Designing a minibinder for a bacterial TIR domain-containing protein

This site on a bacterial TIR domain-containing protein poses a mixed chemical problem. A binder has to satisfy the backbone hydrogen bonds of an exposed strand, cover the hydrophobic side chains beside it, and accommodate the charges around the rim.

The target sequence is: MNRSVSLGDIDEDEAPQKIREIIRDEYLRDTSVLILLVGTETKNRKHVDWELYSSMRDSTINKKSGILVVNLPSTNTTYIRSTHGTNEKSEVHPTVTEWFSIDKRSTYEERFPYMPARIIDNFMKSGSYISVVNWNQIENNPETLRKLIDMTYNDREKATYDMSREMRMHNS

The starting binder, 67 residues long, is: MSFDEDEESVRRLLELLRRVVESDDPEPDAPLLAELEELAEVLRGIRVVFVKEDANGRTRARTVSGR

Co-folded model of the target and the binder:
Amino acid sequence: MNRSVSLGDIDEDEAPQKIREIIRDEYLRDTSVLILLVGTETKNRKHVDWELYSSMRDSTINKKSGILVVNLPSTNTTYIRSTHGTNEKSEVHPTVTEWFSIDKRSTYEERFPYMPARIIDNFMKSGSYISVVNWNQIENNPETLRKLIDMTYNDREKATYDMSREMRMHNS
Amino acid sequence: MSFDEDEESVRRLLELLRRVVESDDPEPDAPLLAELEELAEVLRGIRVVFVKEDANGRTRARTVSGR
């Protein structure tokens, strides 16, 4: 399992179940925004699906996170999705002159062929607030990234997620 | 509380993400990952999830987050 974050000071003398609960609570505590970088292999990884599912879960101890998606250049997509209202459209997408509503899953899958299925589920759900931008919109503009993080953070508490899809058990 | 720190931290995060996106380095980039982990402490509450190939061509999913 590939993890890259310090687990903090855990008392290893505690029972294994209690240790696992402490690690999970501390690992997820205070997470407010998840940024998913989507490449060609991202949707095939069970770790990615677990991170998405865990960030969408809302509990007394661990509040749900907002989710921001960035398509990496390898996906060769130009499609975007704006969810934070007129401010996002004007500040992040000033050159876009037309916005379309999409009501079919197949259209989302055609436009975002590398997007994880759990993210597509939430494109179909009203009120998920998952915006999608392309790497070229932020790669030379840290202010745009900051604005997107702020908007994602601000809308996280009202986000509602479709969590009905079974968690992924296999890579690919 | 400093707005300059927030802007610098986002600029640094973006610079490190650019190295992840643009690097074809076949070796795991331990200095990059350590630098991201240090930066994630400054940007508390942010989790970054990505997929990268290691030197052996194996696909690896990684997560960087603050504490």

At the outset, the binder's first strand pairs with the target strand running from V33 to L37. Its first helix lies across target W135, P142 and L145, and its second strand passes target H47. All structures and changes in binding described here come from computation, and none has been measured. Each variant is made from, and compared with, the best design so far, called the incumbent.

1. What happens with G45N, in the loop before the binder's first strand, and V48I, within that strand? Predicted affinity increases, and this variant becomes the incumbent. N45 keeps the backbone pairing with target S32, loses that with V33, and adds a hydrogen bond to the backbone of D30. I48 rests on target L37 as valine does, with an extra carbon. Either the new polar contact or fuller packing could account for the gain.

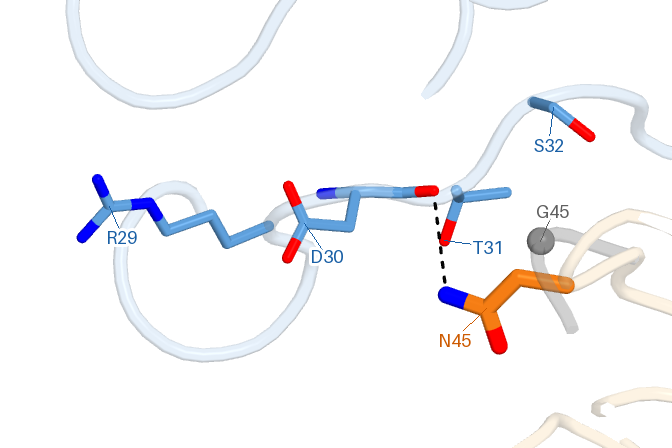
Binder G45N is shown near target R29, D30, T31 and S32, with the old residue gray, the new one orange and the target blue. Here and below, any dashes link polar atoms that lie close in one sampled model; some don't hold up in repeat predictions, and the text doesn't count them.

2. How do F3R in the first helix and E27D in the second affect binding? The pair is predicted to be neutral, so the incumbent stays. Like phenylalanine, the new arginine lies against target R146, but it brings like charges together, perhaps tolerably because water screens them. Binder position 27 has no lasting target contact with either acid.

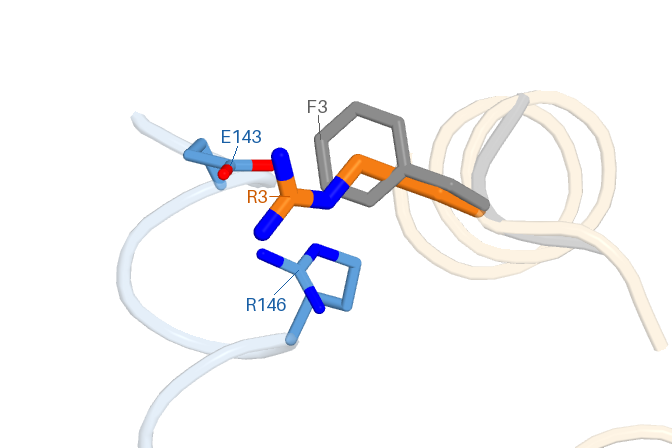
Binder F3R is shown with target E143 and R146.

3. What if F3R is paired with the loop mutation I46L? Computed binding is essentially unchanged, and neither mutation is kept. Binder R3 again sits near the positive charge of target R146. L46 retains isoleucine's contacts with target V33 and I149 and also reaches I35, suggesting that this hydrophobic patch accepts either isomer.

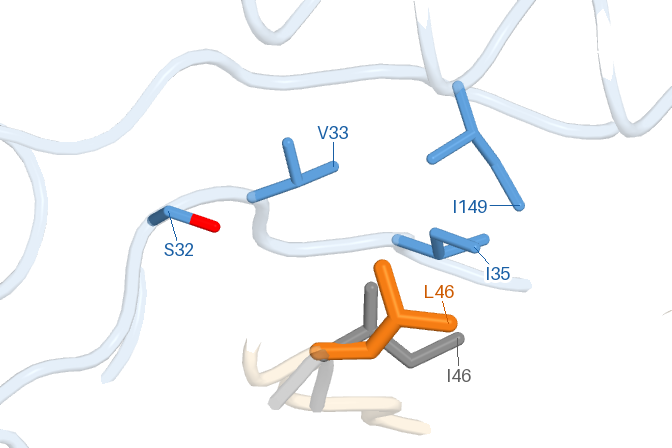
Binder I46L is shown with target V33, I35 and I149.

4. Does combining V10I, in the first helix, with F3R and I46L make a difference? Predicted affinity stays about level, and the incumbent remains. I10 meets the same target residues as valine: P142, L145 and R146. Binder R3 now forms a salt bridge with target E143, though the nearby R146 may offset that attraction.

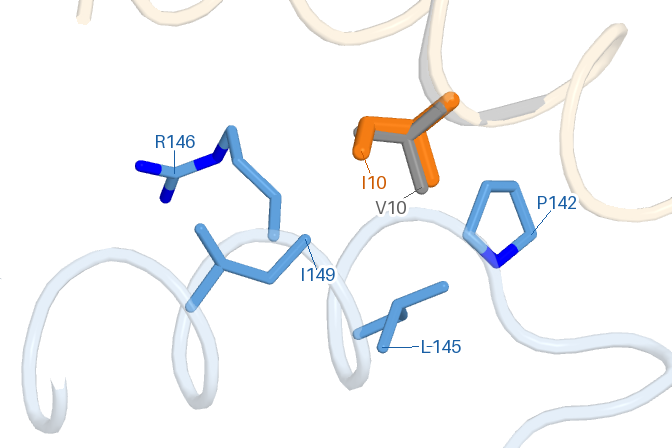
Binder V10I is shown with target P142, L145, R146 and I149.

5. What comes of E7Y and L17I, both in the first helix? Computed binding goes down sharply, and the variant is dropped. Y7 replaces an acid close to target E143 with a ring resting on P142 and E143. I17 contacts target W135, whereas leucine only grazes W135 and L37. These contacts do not explain the loss. One possibility is that beta-branched isoleucine suits the helix less well.

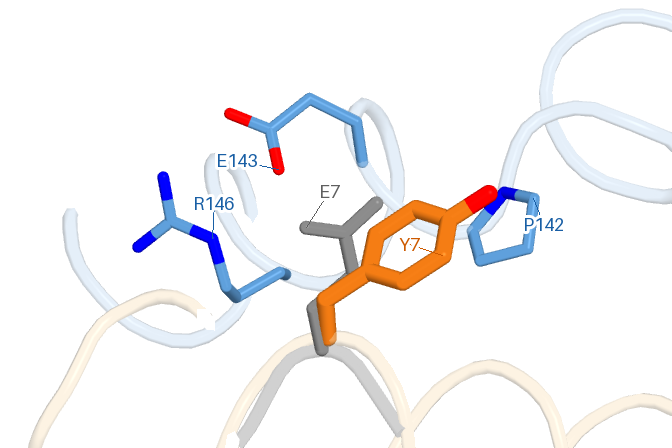
Binder E7Y is shown with target P142, E143 and R146.

6. How does the binder respond to V10L and L17Q in the first helix, with R47L in the first strand? Predicted affinity is far lower, so the incumbent stands. No reliable bound arrangement emerges. In the incumbent, R47 lies against target L28 and T31 and forms a salt bridge with E51, which leucine cannot make. Q17 also adds polarity near a hydrophobic surface, and L10 reshapes a packing contact, so any of the three could contribute.

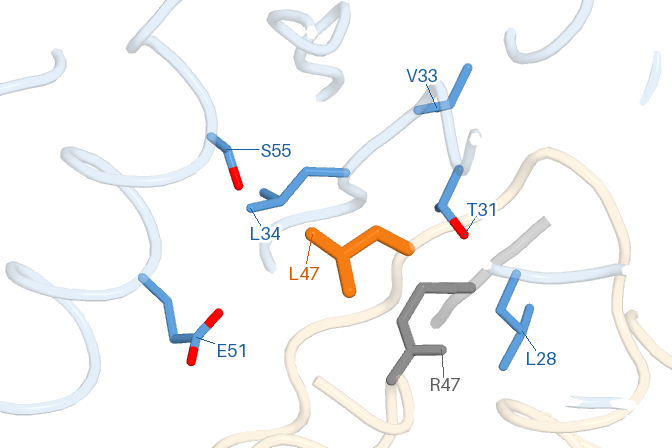
Binder R47L is shown with target L28, T31, L34 and E51.

7. What is the effect of F3R, E7L and V21L in the first helix, with the loop reversion N45G? Together they are predicted to be neutral, and none is adopted. L21 adds target L37 to valine's contacts with L72 and W135, while L7 trades charge repulsion for packing against target P142 and E143. However, G45 gives up the hydrogen bond to target D30, and binder R3 approaches target R146. Gains and losses may cancel.

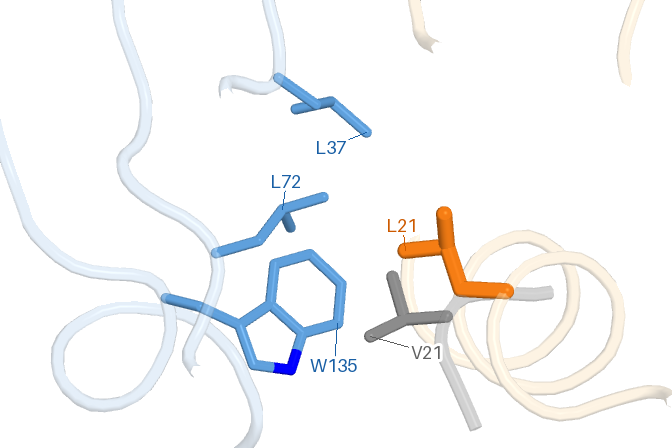
Binder V21L is shown with target L37, L72 and W135.

8. What follows from placing rings in the first helix, loop and strands with L14F, I46H, F50Y and A61Y? The set is predicted to be strongly deleterious and is discarded. The variant cannot be placed on the target with confidence. In the incumbent, L14 nestles among target W135, I138, P142 and L145, I46 meets target V33 and I149, F50 meets target L37, and A61 meets target H47. Added bulk or polarity probably disrupts one or more of these fits.

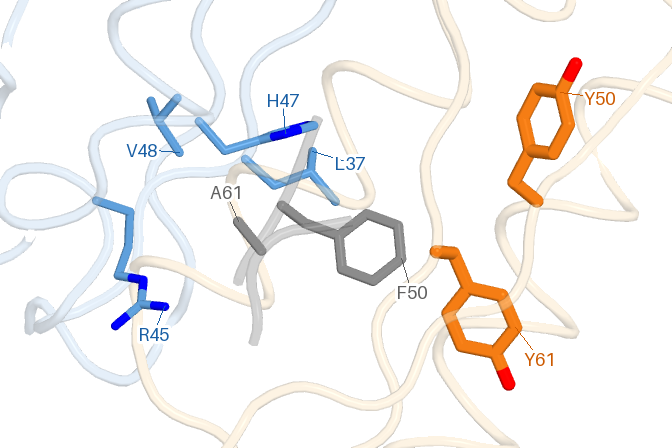
Binder F50Y and A61Y are laid onto the earlier design's pose, beside target L37, R45, H47 and V48.

9. What about replacing two acids, with E7V in the first helix and E53K in the first strand? Predicted affinity decreases steeply, leaving the incumbent in place. Both glutamates sit near target acids, E143 and E41 respectively, so their removal might be expected to ease repulsion. But the binder shifts: K53 reaches target D150 and Y153, V7 finds no stable partner, and the loop loses contacts with target S32 and V33. The new salt bridge to D150 apparently cannot compensate.

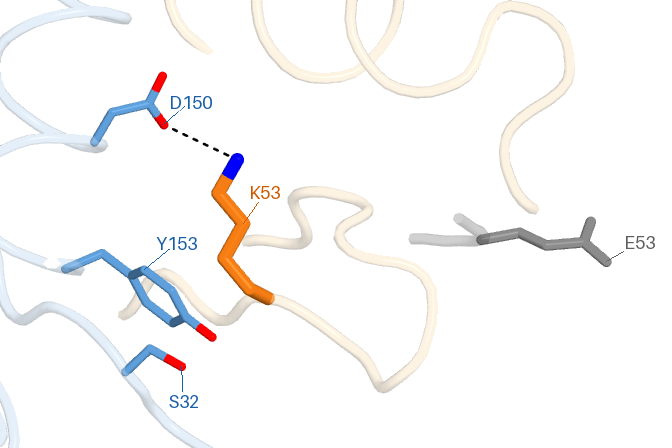
Binder E53K is shown near target S32, D150 and Y153, with the old binder laid onto the new pose.

10. How does the loop mutation I46E fare alongside E53N? Computed binding goes far down, and both are rejected. The binder adopts a different placement, with E46 only brushing target H47 and V48, and N53 lying against target S32 and Y153. A plausible cause is the cost of burying a charge where isoleucine covers target V33 and I149, although position 53 also changes in both this variant and the last.

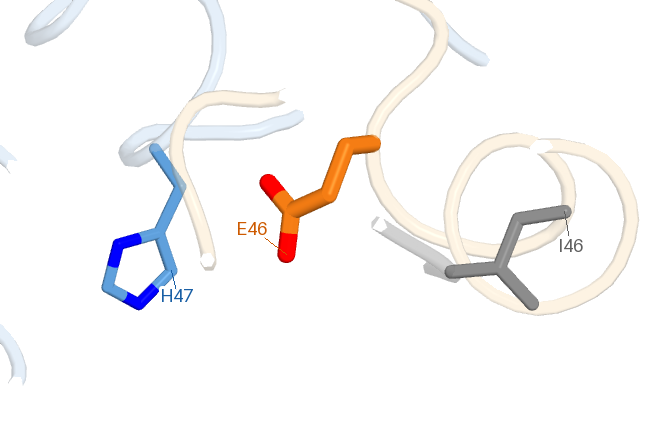
Binder I46E is shown near target H47, with the old binder laid onto the new pose.

11. What results from P28I and D29E in the second helix, R44G in the loop and R62Y in the second strand? Predicted affinity is higher, and all four enter the incumbent. G44 keeps a backbone hydrogen bond to target S32 but loses arginine's salt bridge with D150 and its packing against Y153. The other new residues make no persistent target contact, so the contacts offer no clear explanation. A more relaxed loop or a change within the binder's fold may be responsible.

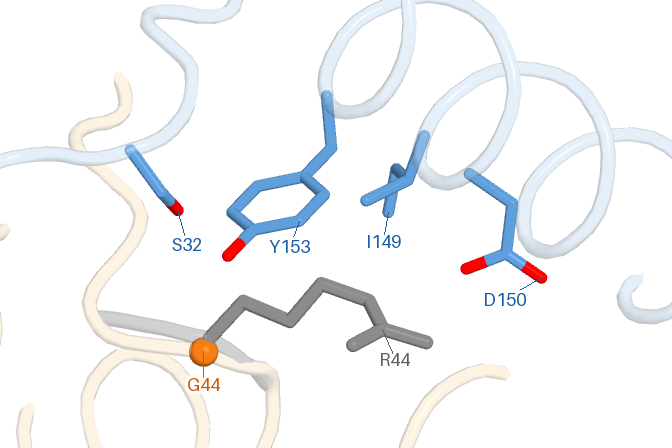
Binder R44G is shown with target S32, I149, D150 and Y153.

12. Where do D6N and E41L in the helices, with I48M and V51E in the first strand, take the design? Predicted affinity decreases greatly, and the incumbent is retained. The helix mutations remove salt bridges to target R146 and R29, and M48 contacts target I35 in place of L37. The binder's new E51 hydrogen-bonds to the target backbone from T40 to T42, but lacks valine's contact with R45. Those bonds may not repay the lost interactions and the cost of stripping water from a carboxylate.

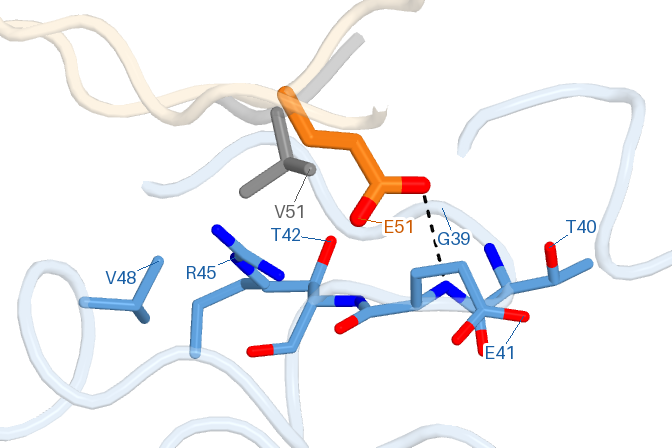
Binder V51E is shown with target G39, T40, E41, T42 and R45.

13. What do E41N in the second helix, N45S in the loop and A61R in the second strand do? They are predicted to be deleterious together and are not kept. N41 loses the salt bridge to target R29, while S45 settles against target T31. R61 extends beyond alanine's contact with target H47 to touch V48 and pair with E51. The binder shifts, and its T63 loses contacts with those same H47 and E51 residues, suggesting that the long arginine displaces a neighbor.

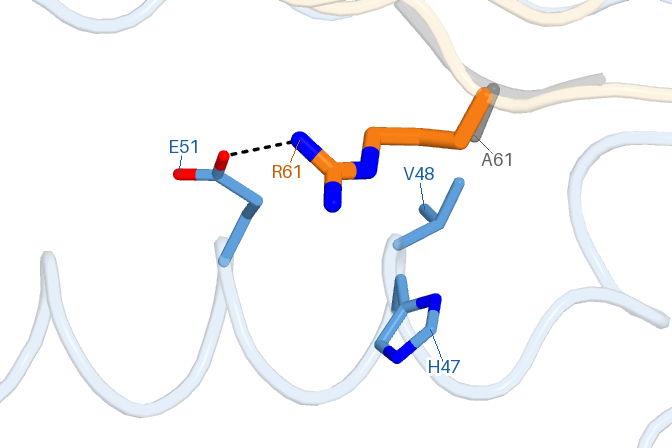
Binder A61R is shown with target H47, V48 and E51.

14. How does binding respond to D6R and V21L in the first helix, with R67N at the C terminus? Computed binding goes up, making this the new incumbent. R6 swaps aspartate's salt bridge with target R146 for one with D150, and binder E7 now pairs with R146. L21 spans target L37, L72 and W135, where valine only skims L37. N67 loses a backbone hydrogen bond to target R29 and makes only glancing contacts. Rearranged charges and fuller packing may both help, but V21L also appears in neutral variant 7 and cannot take sole credit.

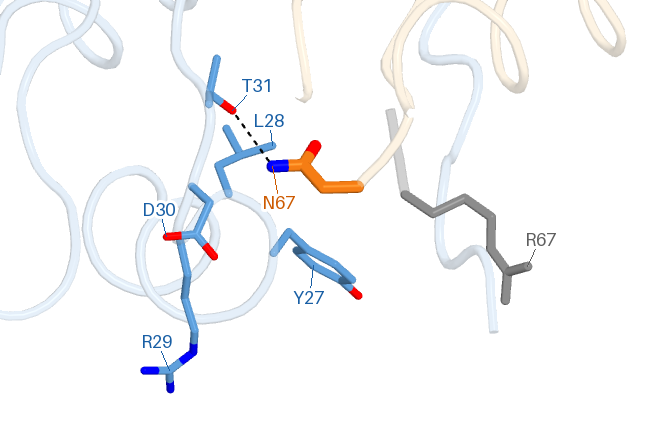
Binder R67N is shown with target Y27 through T31.

15. What happens with L14W in the first helix and G66W and N67F in the tail? Predicted affinity is lower, so the variant is set aside. W14 gains target E139 but loses P142, while binder L17 and L21 part from target W135 and L72 respectively. The large indole may prop the helix away from the surface. The tail's contacts are faint both before and after.

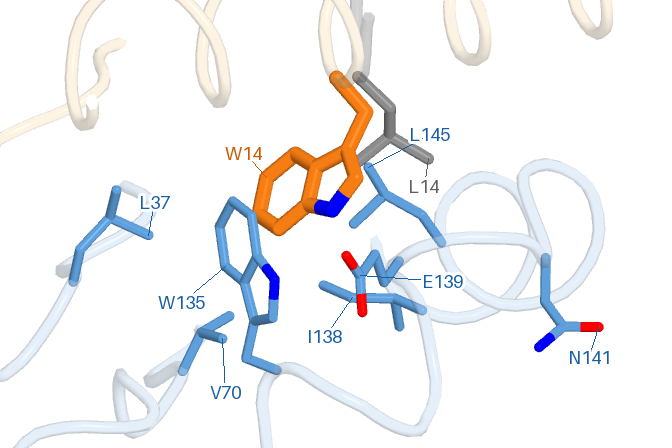
Binder L14W is shown with target W135, I138, E139 and L145.

16. Do E8A in the first helix, and A30P and E37R in the second, alter binding? Computed binding holds about steady, and the incumbent is unchanged. Binder positions 8 and 30 have no regular target partner in either form. R37 loses glutamate's hydrogen bond and packing with target S4, which suggests that this peripheral contact is dispensable.

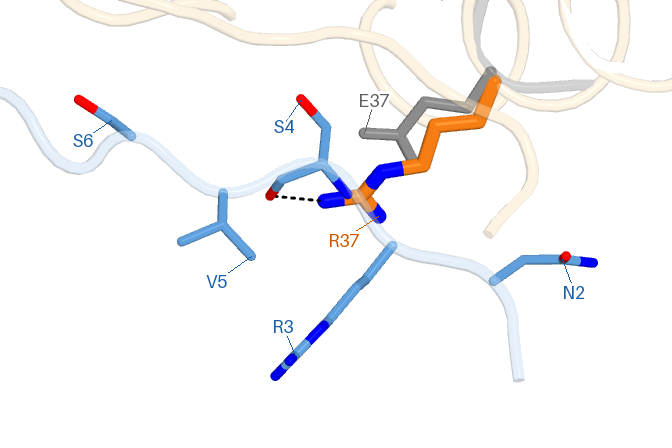
Binder E37R is shown with target N2 through S6.

The best design overall is variant 14, with far higher predicted affinity than the start and a confidently modelled interface. It carries D6R, V21L, P28I, D29E, R44G, G45N, V48I, R62Y and R67N.

Its sequence is: MSFDEREESVRRLLELLRRVLESDDPEIEAPLLAELEELAEVLGNIRIVFVKEDANGRTRAYTVSGN

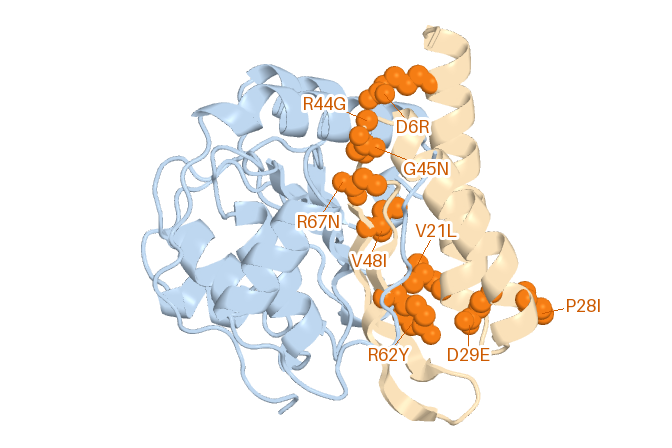
The final complex is shown with the target pale blue, the binder pale orange and the side chains that differ from the start as orange spheres.

The predictions favor a binder that pairs a strand with the target and covers the adjoining hydrophobic surface with a helix. Binder R47 and V49 supply the backbone pairing with target V33, I35 and L37, and R47 adds a salt bridge to target E51. Hydrophobic residues are favored at binder positions 46 and 48 through 51, with isoleucine or leucine accepted at 46. On the second strand, a small A61 and the hydroxyl of T63 suit the target surface around H47 and E51.

On the helix, the predictions favor medium-sized aliphatic side chains at binder positions 10, 14, 17 and 21, facing target L37, L72, W135, P142 and L145. At the rim, binder R6 and E7 complement target D150 and R146.

Because the mutations come in groups, the cautions are inferences. Predicted affinity is lower in variants with bulky residues at binder position 14 or 61, polar or charged ones at 46 or 51, or replacements for binder L17, E41, R47 or E53. A new salt bridge is not expected to pay off when it comes with a shift that breaks established contacts.